# Nanobody substitutions against an archaeal ferrous ion uptake subunit

The target is a ferrous ion uptake system subunit from Archaea, possibly just one domain of it.

Target sequence: MGGAVKTLLEVPEGRTVRVVDVAAGKGAAAMLYELGIRPGARVEVVKSGPGPVIVRVGGAKYSLGRGLAAKVIVEEEQG

Starting nanobody, numbered sequentially rather than by an antibody scheme: QVQLQESGGGLVMTGGSLRLSCAVSGRTSSVKTVAWFRQAPGKEREFVSGMLLDFEIGYSADSVKDRFTISRDKTKNTVYLQMNSLKPEDTAVYYCAALERDLSYLPYRVSDFDYWGQGTQVTVSS

A model of the two together, with the target as the first chain:
Amino acid sequence: MGGAVKTLLEVPEGRTVRVVDVAAGKGAAAMLYELGIRPGARVEVVKSGPGPVIVRVGGAKYSLGRGLAAKVIVEEEQG
Amino acid sequence: QVQLQESGGGLVMTGGSLRLSCAVSGRTSSVKTVAWFRQAPGKEREFVSGMLLDFEIGYSADSVKDRFTISRDKTKNTVYLQMNSLKPEDTAVYYCAALERDLSYLPYRVSDFDYWGQGTQVTVSS
Repeated sequence: MGGAVKTLLEVPEGRTVRVVDVAAGKGAAAMLYELGIRPGARVEVVKSGPGPVIVRVGGAKYSLGRGLAAKVIVEEEQG
Repeated sequence: QVQLQESGGGLVMTGGSLRLSCAVSGRTSSVKTVAWFRQAPGKEREFVSGMLLDFEIGYSADSVKDRFTISRDKTKNTVYLQMNSLKPEDTAVYYCAALERDLSYLPYRVSDFDYWGQGTQVTVSS
């Protein structure tokens, strides 16, 4: 259907992706959902490199530890 | 009880960098949210940056955008604020604050936090 499914950790900075699933433990997933990081959400990767991944969701920026970012399953948006 | 002690403040030139530390002691395992606030002369204490410790989810206020980054060292029970590209407007006393629950409501407010450090002065000169 859409582009290849990957983790948020694998998304180059400057890209906007759509969340497909959050494959984290219940507590971490619930917290991400409260911040707006849930299936269907659009997430812009502002910075990616060694250290935390910085994302923008609904106008707010969040710093996500790499372990947590690896559990956010996304697909790139394609025209 | 939870105690917080800030350090790392000082005098720095415009464009410089400082890293503030907040050492957390006492019931360290119960602390879930840590935030940095600052108070400039004649102004109210304002939110700077915060972190949900168990999840390592952090964010910074729009006023400091990408210049300030919050982080932690689990082994030292310490939370850091890396401040880059400092401006005279960043001159303030910086306070560390803590709460024994996750706070998903944003932005964080002074009234949300139960424990406070004594503050560390940051002075940015031209």

Nothing here is measured in a lab, so every structure and outcome is a computed prediction.

## CDR2 and the target's strand

G58A, in the binder's CDR2, is predicted to improve binding over the starting design. The starting nanobody has no reliable placement on the target, whereas Ala58 forms a backbone hydrogen bond with Ser63 in a target strand. Glycine could make that bond too, so alanine may help by restricting the backbone to a suitable shape. This design becomes the parent sequence.

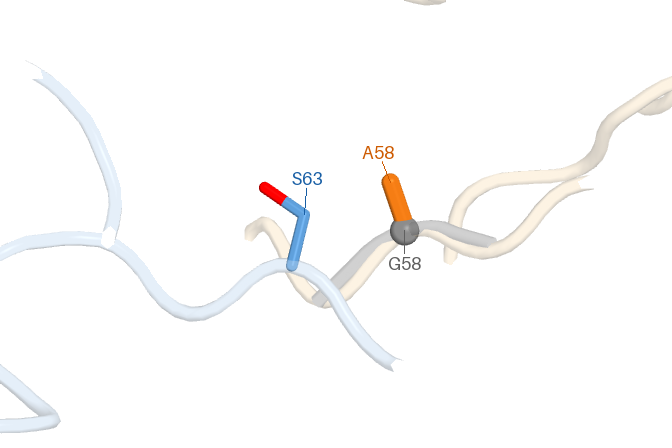
G58A beside target Ser63, with the old side chain in gray, the new one in orange and target residues in blue. In every panel, a dashed line is a polar contact in that particular model; the text follows the consensus of the predictions, so the two can differ.

## CDR3 and the target's helix

With Y105R in CDR3, predicted binding goes up against the parent sequence. Neither tyrosine nor arginine touches the target consistently, and the binder's neighboring Ser104 loses its contact with target Met31. The contacts do not explain the gain, but Arg105 carries forward.

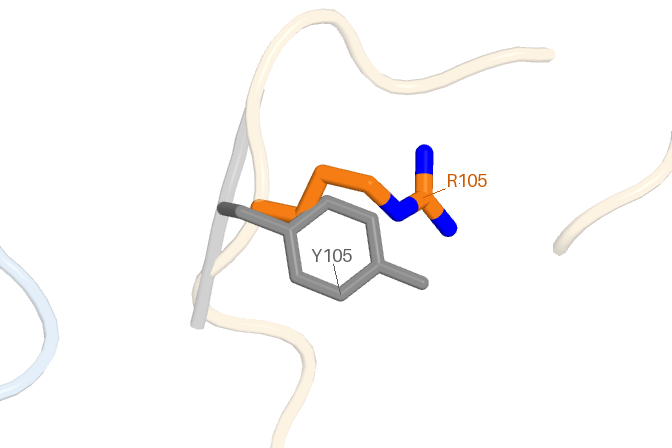
Y105R, with no target residue near enough to be drawn.

The model suggests that S104E leaves affinity far lower than before. Binder Ser104 hydrogen-bonds to Glu34 on a target helix, and with glutamate the complex becomes uncertain. Replacing a hydroxyl with a negative charge beside another negative charge probably turns attraction into repulsion.

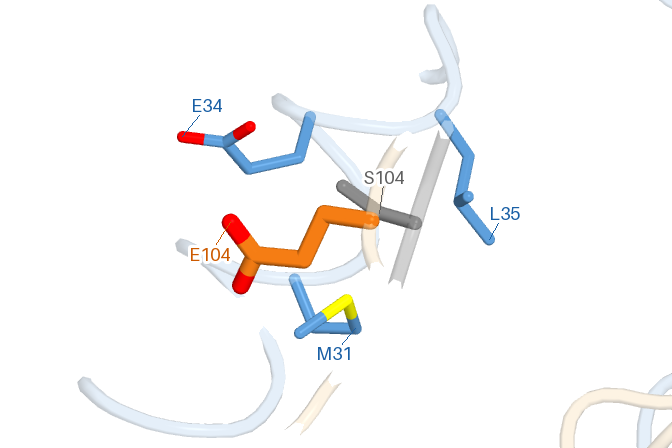
S104E laid onto the earlier design's pose, near target Met31, Glu34 and Leu35.

If A58T and S104F are introduced together, binding is expected to weaken. Thr58 keeps the backbone bond to target Ser63, while Phe104 trades the Glu34 hydrogen bond for contact with target Leu35 and Tyr62. Binder Glu56 gains a backbone bond to target Gly65, but binder Ile57 and Leu106 both lose Tyr62. The new ring may be displacing useful packing, though either substitution could be responsible.

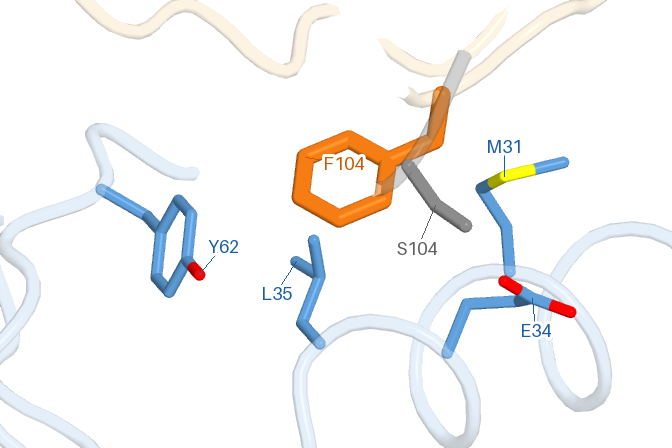
S104F with target Met31, Glu34, Leu35 and Tyr62.

## CDR2 side chains and position 104

Modeling suggests that the binder retains about the same affinity upon A58S. Serine is only slightly larger than alanine and preserves the backbone bond to target Ser63, with no new contact from its hydroxyl. The parent sequence keeps Ala58.

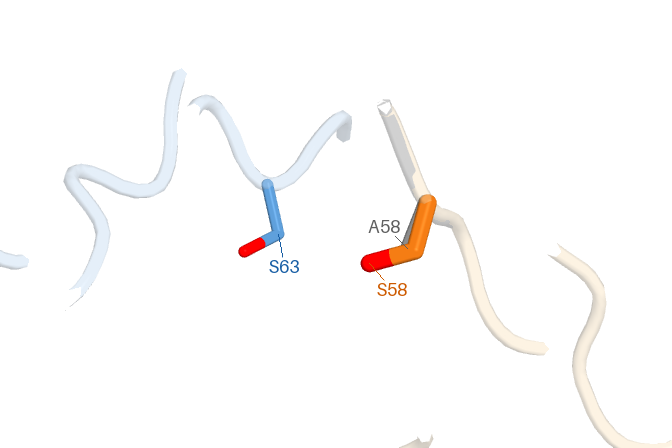
A58S next to target Ser63.

The predicted effect of A58F is to reduce binding sharply. Alanine's backbone bond to target Ser63 gives way to a complex the model cannot resolve. A phenyl ring probably lacks room where the two backbones approach so closely.

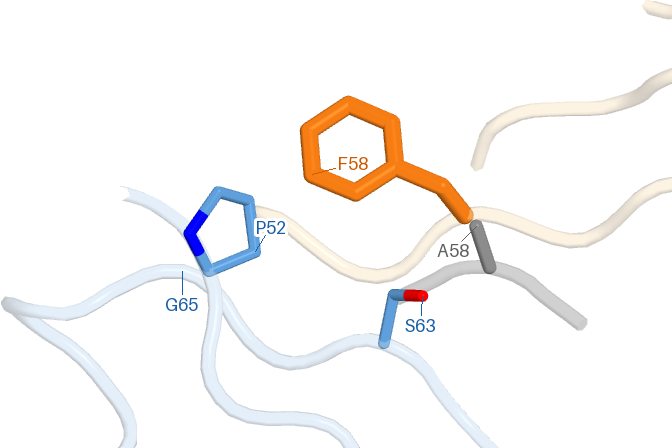
A58F among target Pro52, Ser63 and Gly65.

With L52F and F55R in CDR2, predicted binding falls far below that of the parent sequence. Binder Leu52 had rested against target Met31, and Phe55 against target Gly27, Ala28 and Met31, but the design has no dependable arrangement. Extra bulk at 52 or a charge over this nonpolar patch could each be the cause.

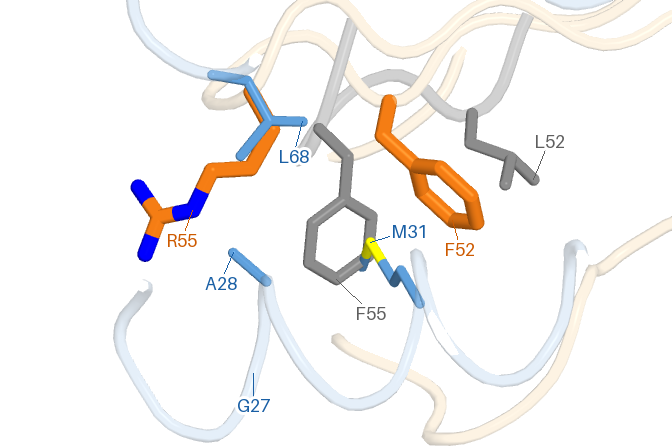
F55R and L52F near target Gly27, Ala28, Met31 and Leu68.

The model suggests that Y59D with S104T leaves affinity much lower. In the parent sequence, Tyr59 lies against target Tyr62 and Ser104 bonds to target Glu34; here the binder's position is unclear. Aspartate is a poor substitute for a ring in nonpolar packing, and threonine keeps a hydroxyl, but this design cannot separate their effects.

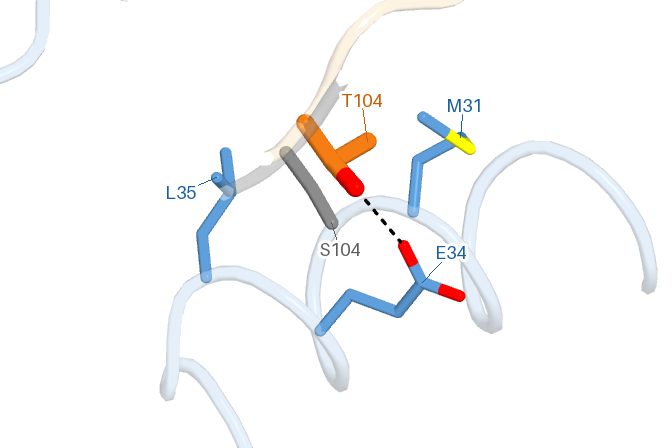
S104T beside target Met31, Glu34 and Leu35.

If F55G and S104T go in together, binding is expected to improve greatly. The binder shifts on the target. Position 55 gives up its ring contacts with target Gly27, Ala28 and Met31, and both Gly55 and binder Glu56 form backbone bonds with target Gly65. Binder Asp54 now touches target Ala28 and hydrogen-bonds to its backbone.

Thr104 exchanges the Glu34 bond for packing against target Gly27, Ala30 and Met31. Binder Ile57 loses target Leu35 and Tyr62, and binder Asp102 loses Met31. Removing the ring plausibly lets CDR2 settle closer while threonine's methyl suits the helix surface, although neither substitution is tested alone. Both enter the parent sequence.

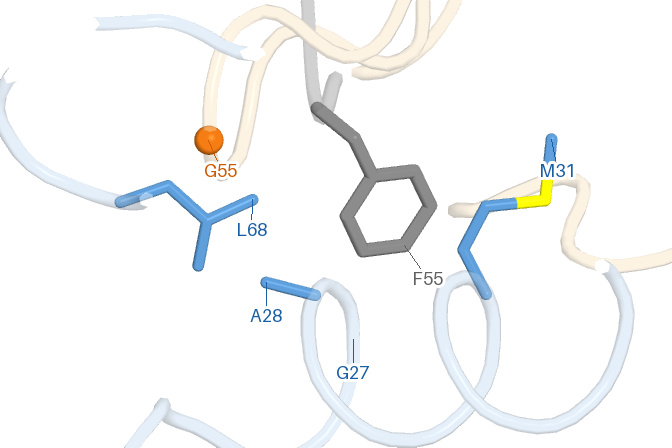
F55G with target Gly27, Ala28, Met31 and Leu68.

## Around Gly27, Ala28 and the neighboring strand

Modeling suggests that the binder loses much of its affinity upon D54W. Asp54 touches target Ala28 and hydrogen-bonds to the backbone of Gly27 and Ala28, while tryptophan yields no trustworthy complex. A carboxylate suits the exposed backbone NH groups at the start of a helix, and a bulky indole cannot accept those bonds.

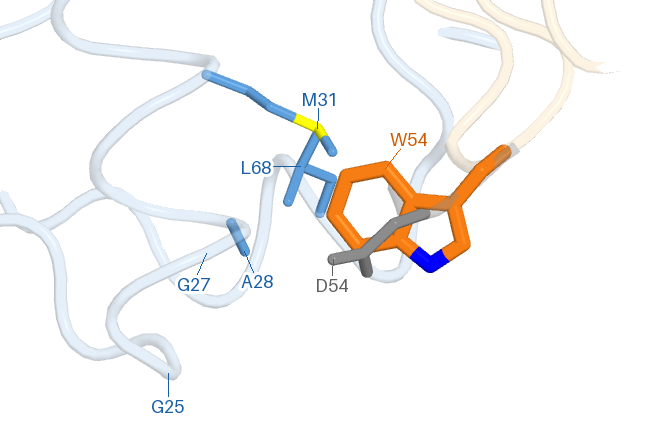
D54W near target Gly25, Gly27, Ala28, Met31 and Leu68.

What T104H does to predicted binding is reduce it severely. Thr104 fits against target Gly27, Ala30 and Met31, but with histidine the model cannot place the binder reliably. In the shifted arrangement, this shallow surface may suit a compact side chain better than a polar ring.

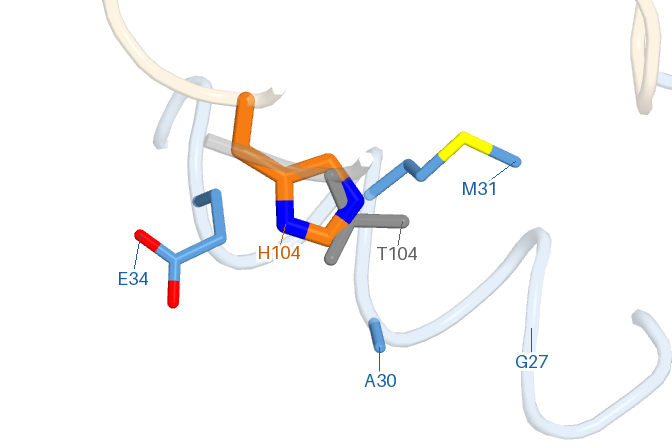
T104H beside target Gly27, Ala30, Met31 and Glu34.

With A58L, predicted binding is far down against the parent sequence. The backbone pairing of Ala58 with target Ser63 is replaced by an unresolved interface. As with phenylalanine, crowding at the strand is the likely reason.

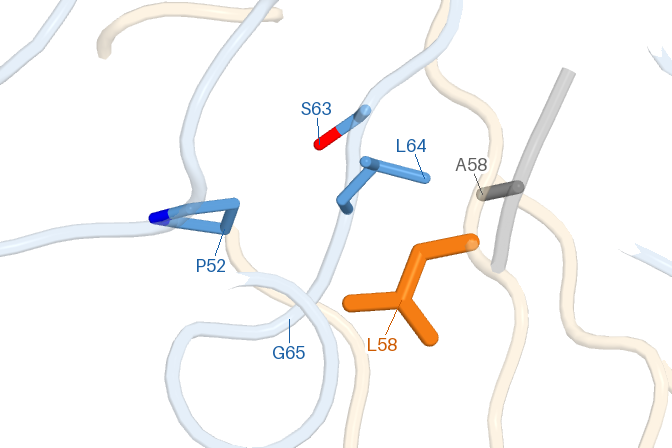
A58L among target Pro52, Ser63, Leu64 and Gly65.

The model suggests that T104P leaves affinity far lower than before. Threonine's contacts with target Gly27, Ala30 and Met31 give way to an uncertain complex. Proline is compact too, but it removes a backbone NH and a hydroxyl and may bend CDR3 out of shape.

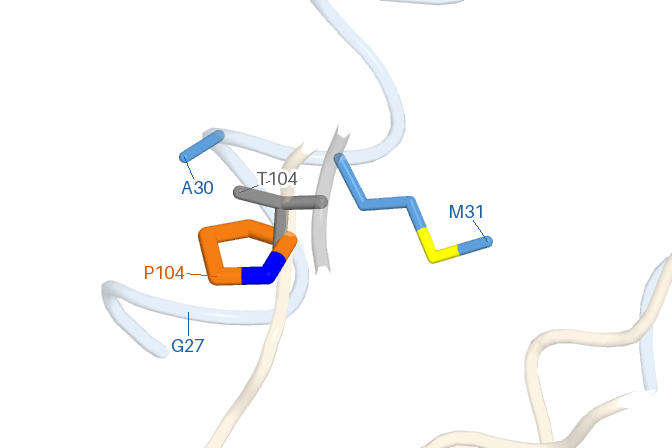
T104P facing target Gly27, Ala30 and Met31.

## The Gly65 loop, Tyr62 and Met31

If G55L is introduced, binding is expected to weaken greatly. Leu55 touches target Ala28 and Met31, and the binder shifts again. Binder Ile57 regains target Leu35 and Tyr62, and binder Asp102 regains Met31. However, positions 55 and 56 lose their backbone bonds to target Gly65, and binder Asp54 loses its hold on Ala28.

This resembles the Phe55 arrangement even though Thr104 remains. A bulky side chain at 55 apparently props CDR2 away from its hydrogen-bond partners, and the added packing does not compensate.

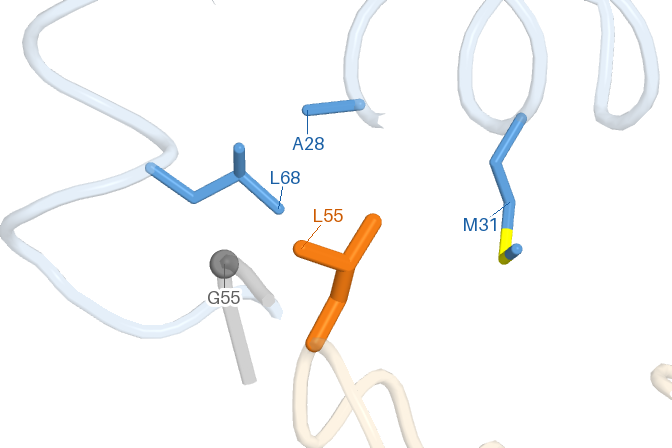
G55L with target Ala28, Met31 and Leu68.

Modeling suggests a large loss of affinity upon G55L with E56V. Both original residues bond to the backbone of target Gly65, and this design finds no convincing placement. G55L already does heavy damage alone, so valine's contribution is unclear.

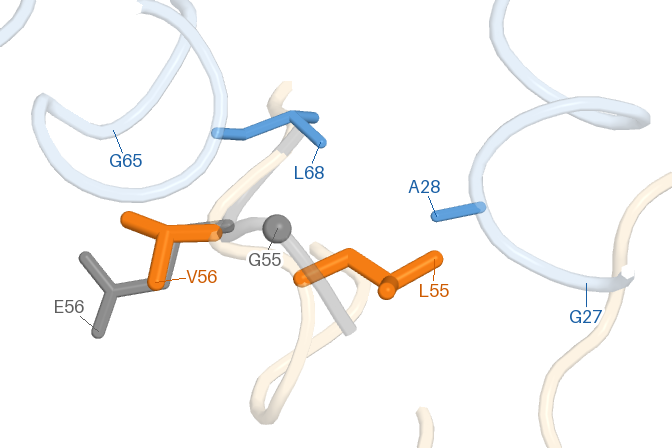
G55L and E56V near target Gly27, Ala28, Gly65 and Leu68.

The predicted effect of Y59M on binding is essentially nothing. Methionine lies against target Tyr62 just as tyrosine does, suggesting that nonpolar surface is enough and an aromatic ring is optional. The parent sequence keeps Tyr59.

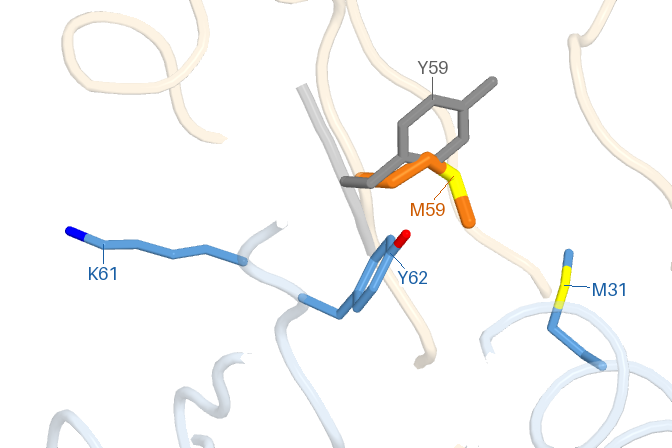
Y59M beside target Met31, Lys61 and Tyr62.

With L52E and L106R, predicted binding drops steeply. Both binder leucines contact target Met31, and Leu106 in CDR3 also touches Leu35 and hydrogen-bonds through its backbone to Glu34. The design has no well-defined complex. Charges are probably costly on this hydrophobic face, though the effects of the two cannot be told apart.

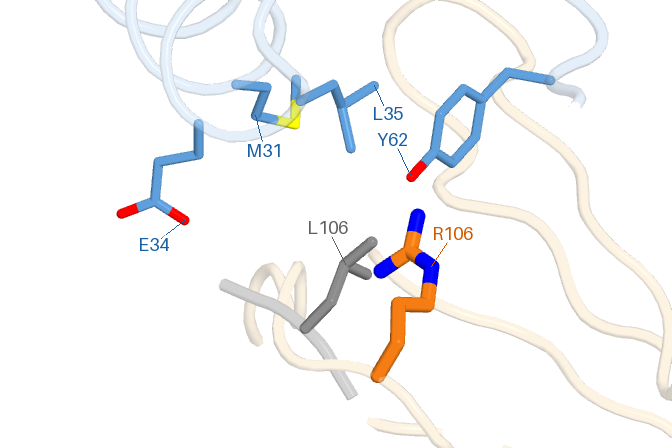
L106R with target Met31, Glu34, Leu35 and Tyr62.

The model suggests that A58S, now made alongside Gly55 and Thr104, leaves affinity far lower. Ala58 bonds to the backbone of target Ser63, but serine leaves the binder's placement in doubt. The same substitution was neutral earlier. The shifted interface may be less tolerant of a hydroxyl, although the contacts do not show why.

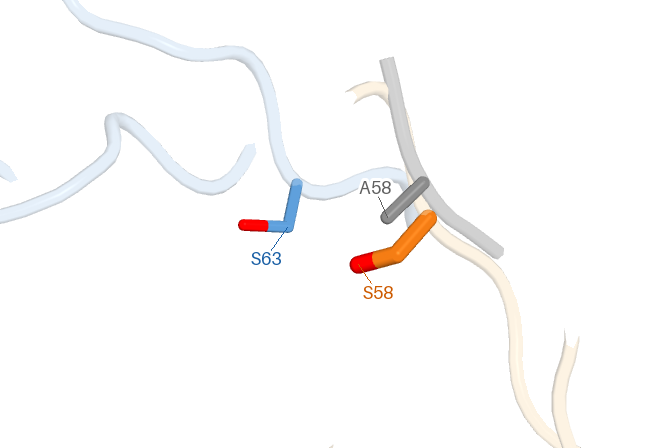
A58S beside target Ser63.

## The whole interface

The best design carries F55G, G58A, S104T and Y105R. It is predicted to bind far better than the starting nanobody, with a confidently modeled interface.

Final sequence: QVQLQESGGGLVMTGGSLRLSCAVSGRTSSVKTVAWFRQAPGKEREFVSGMLLDGEIAYSADSVKDRFTISRDKTKNTVYLQMNSLKPEDTAVYYCAALERDLTRLPYRVSDFDYWGQGTQVTVSS

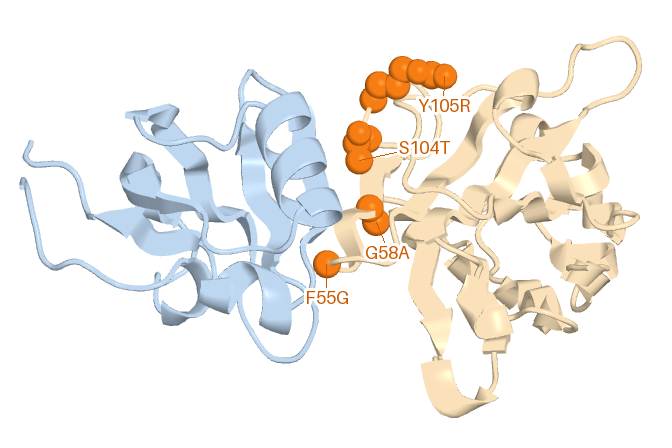
The final complex, with the target in pale blue, the binder in pale orange and side chains that differ from the start as orange spheres.

The predictions favor a CDR2 that pairs its backbone with the target: Gly55 and Glu56 with target Gly65, and Ala58 with target Ser63. That calls for glycine at 55, alanine at 58, and a short hydrogen-bond acceptor such as Asp54 facing the backbone of target Gly27 and Ala28.

They also favor nonpolar cover around target Met31, supplied by binder Leu52, Ile57, Thr104, Leu106 and Tyr108. Ile57 additionally reaches target Ala28, Leu32, Leu64 and Leu68, while position 59 can meet target Tyr62 with either tyrosine or methionine. Framework Asp66 forms a salt bridge with target Lys61, but it is never varied, nor are Ile57 and Tyr108. Arg105 is favored without any steady contact.

The predictions argue against bulk at 54, 55 or 58, against glutamate, histidine or proline at 104, and, less certainly, against charges replacing the nonpolar residues that cover Met31 and Tyr62. Even serine at 58 is disfavored in the final arrangement, so a substitution tolerated earlier needs checking again whenever the binder shifts.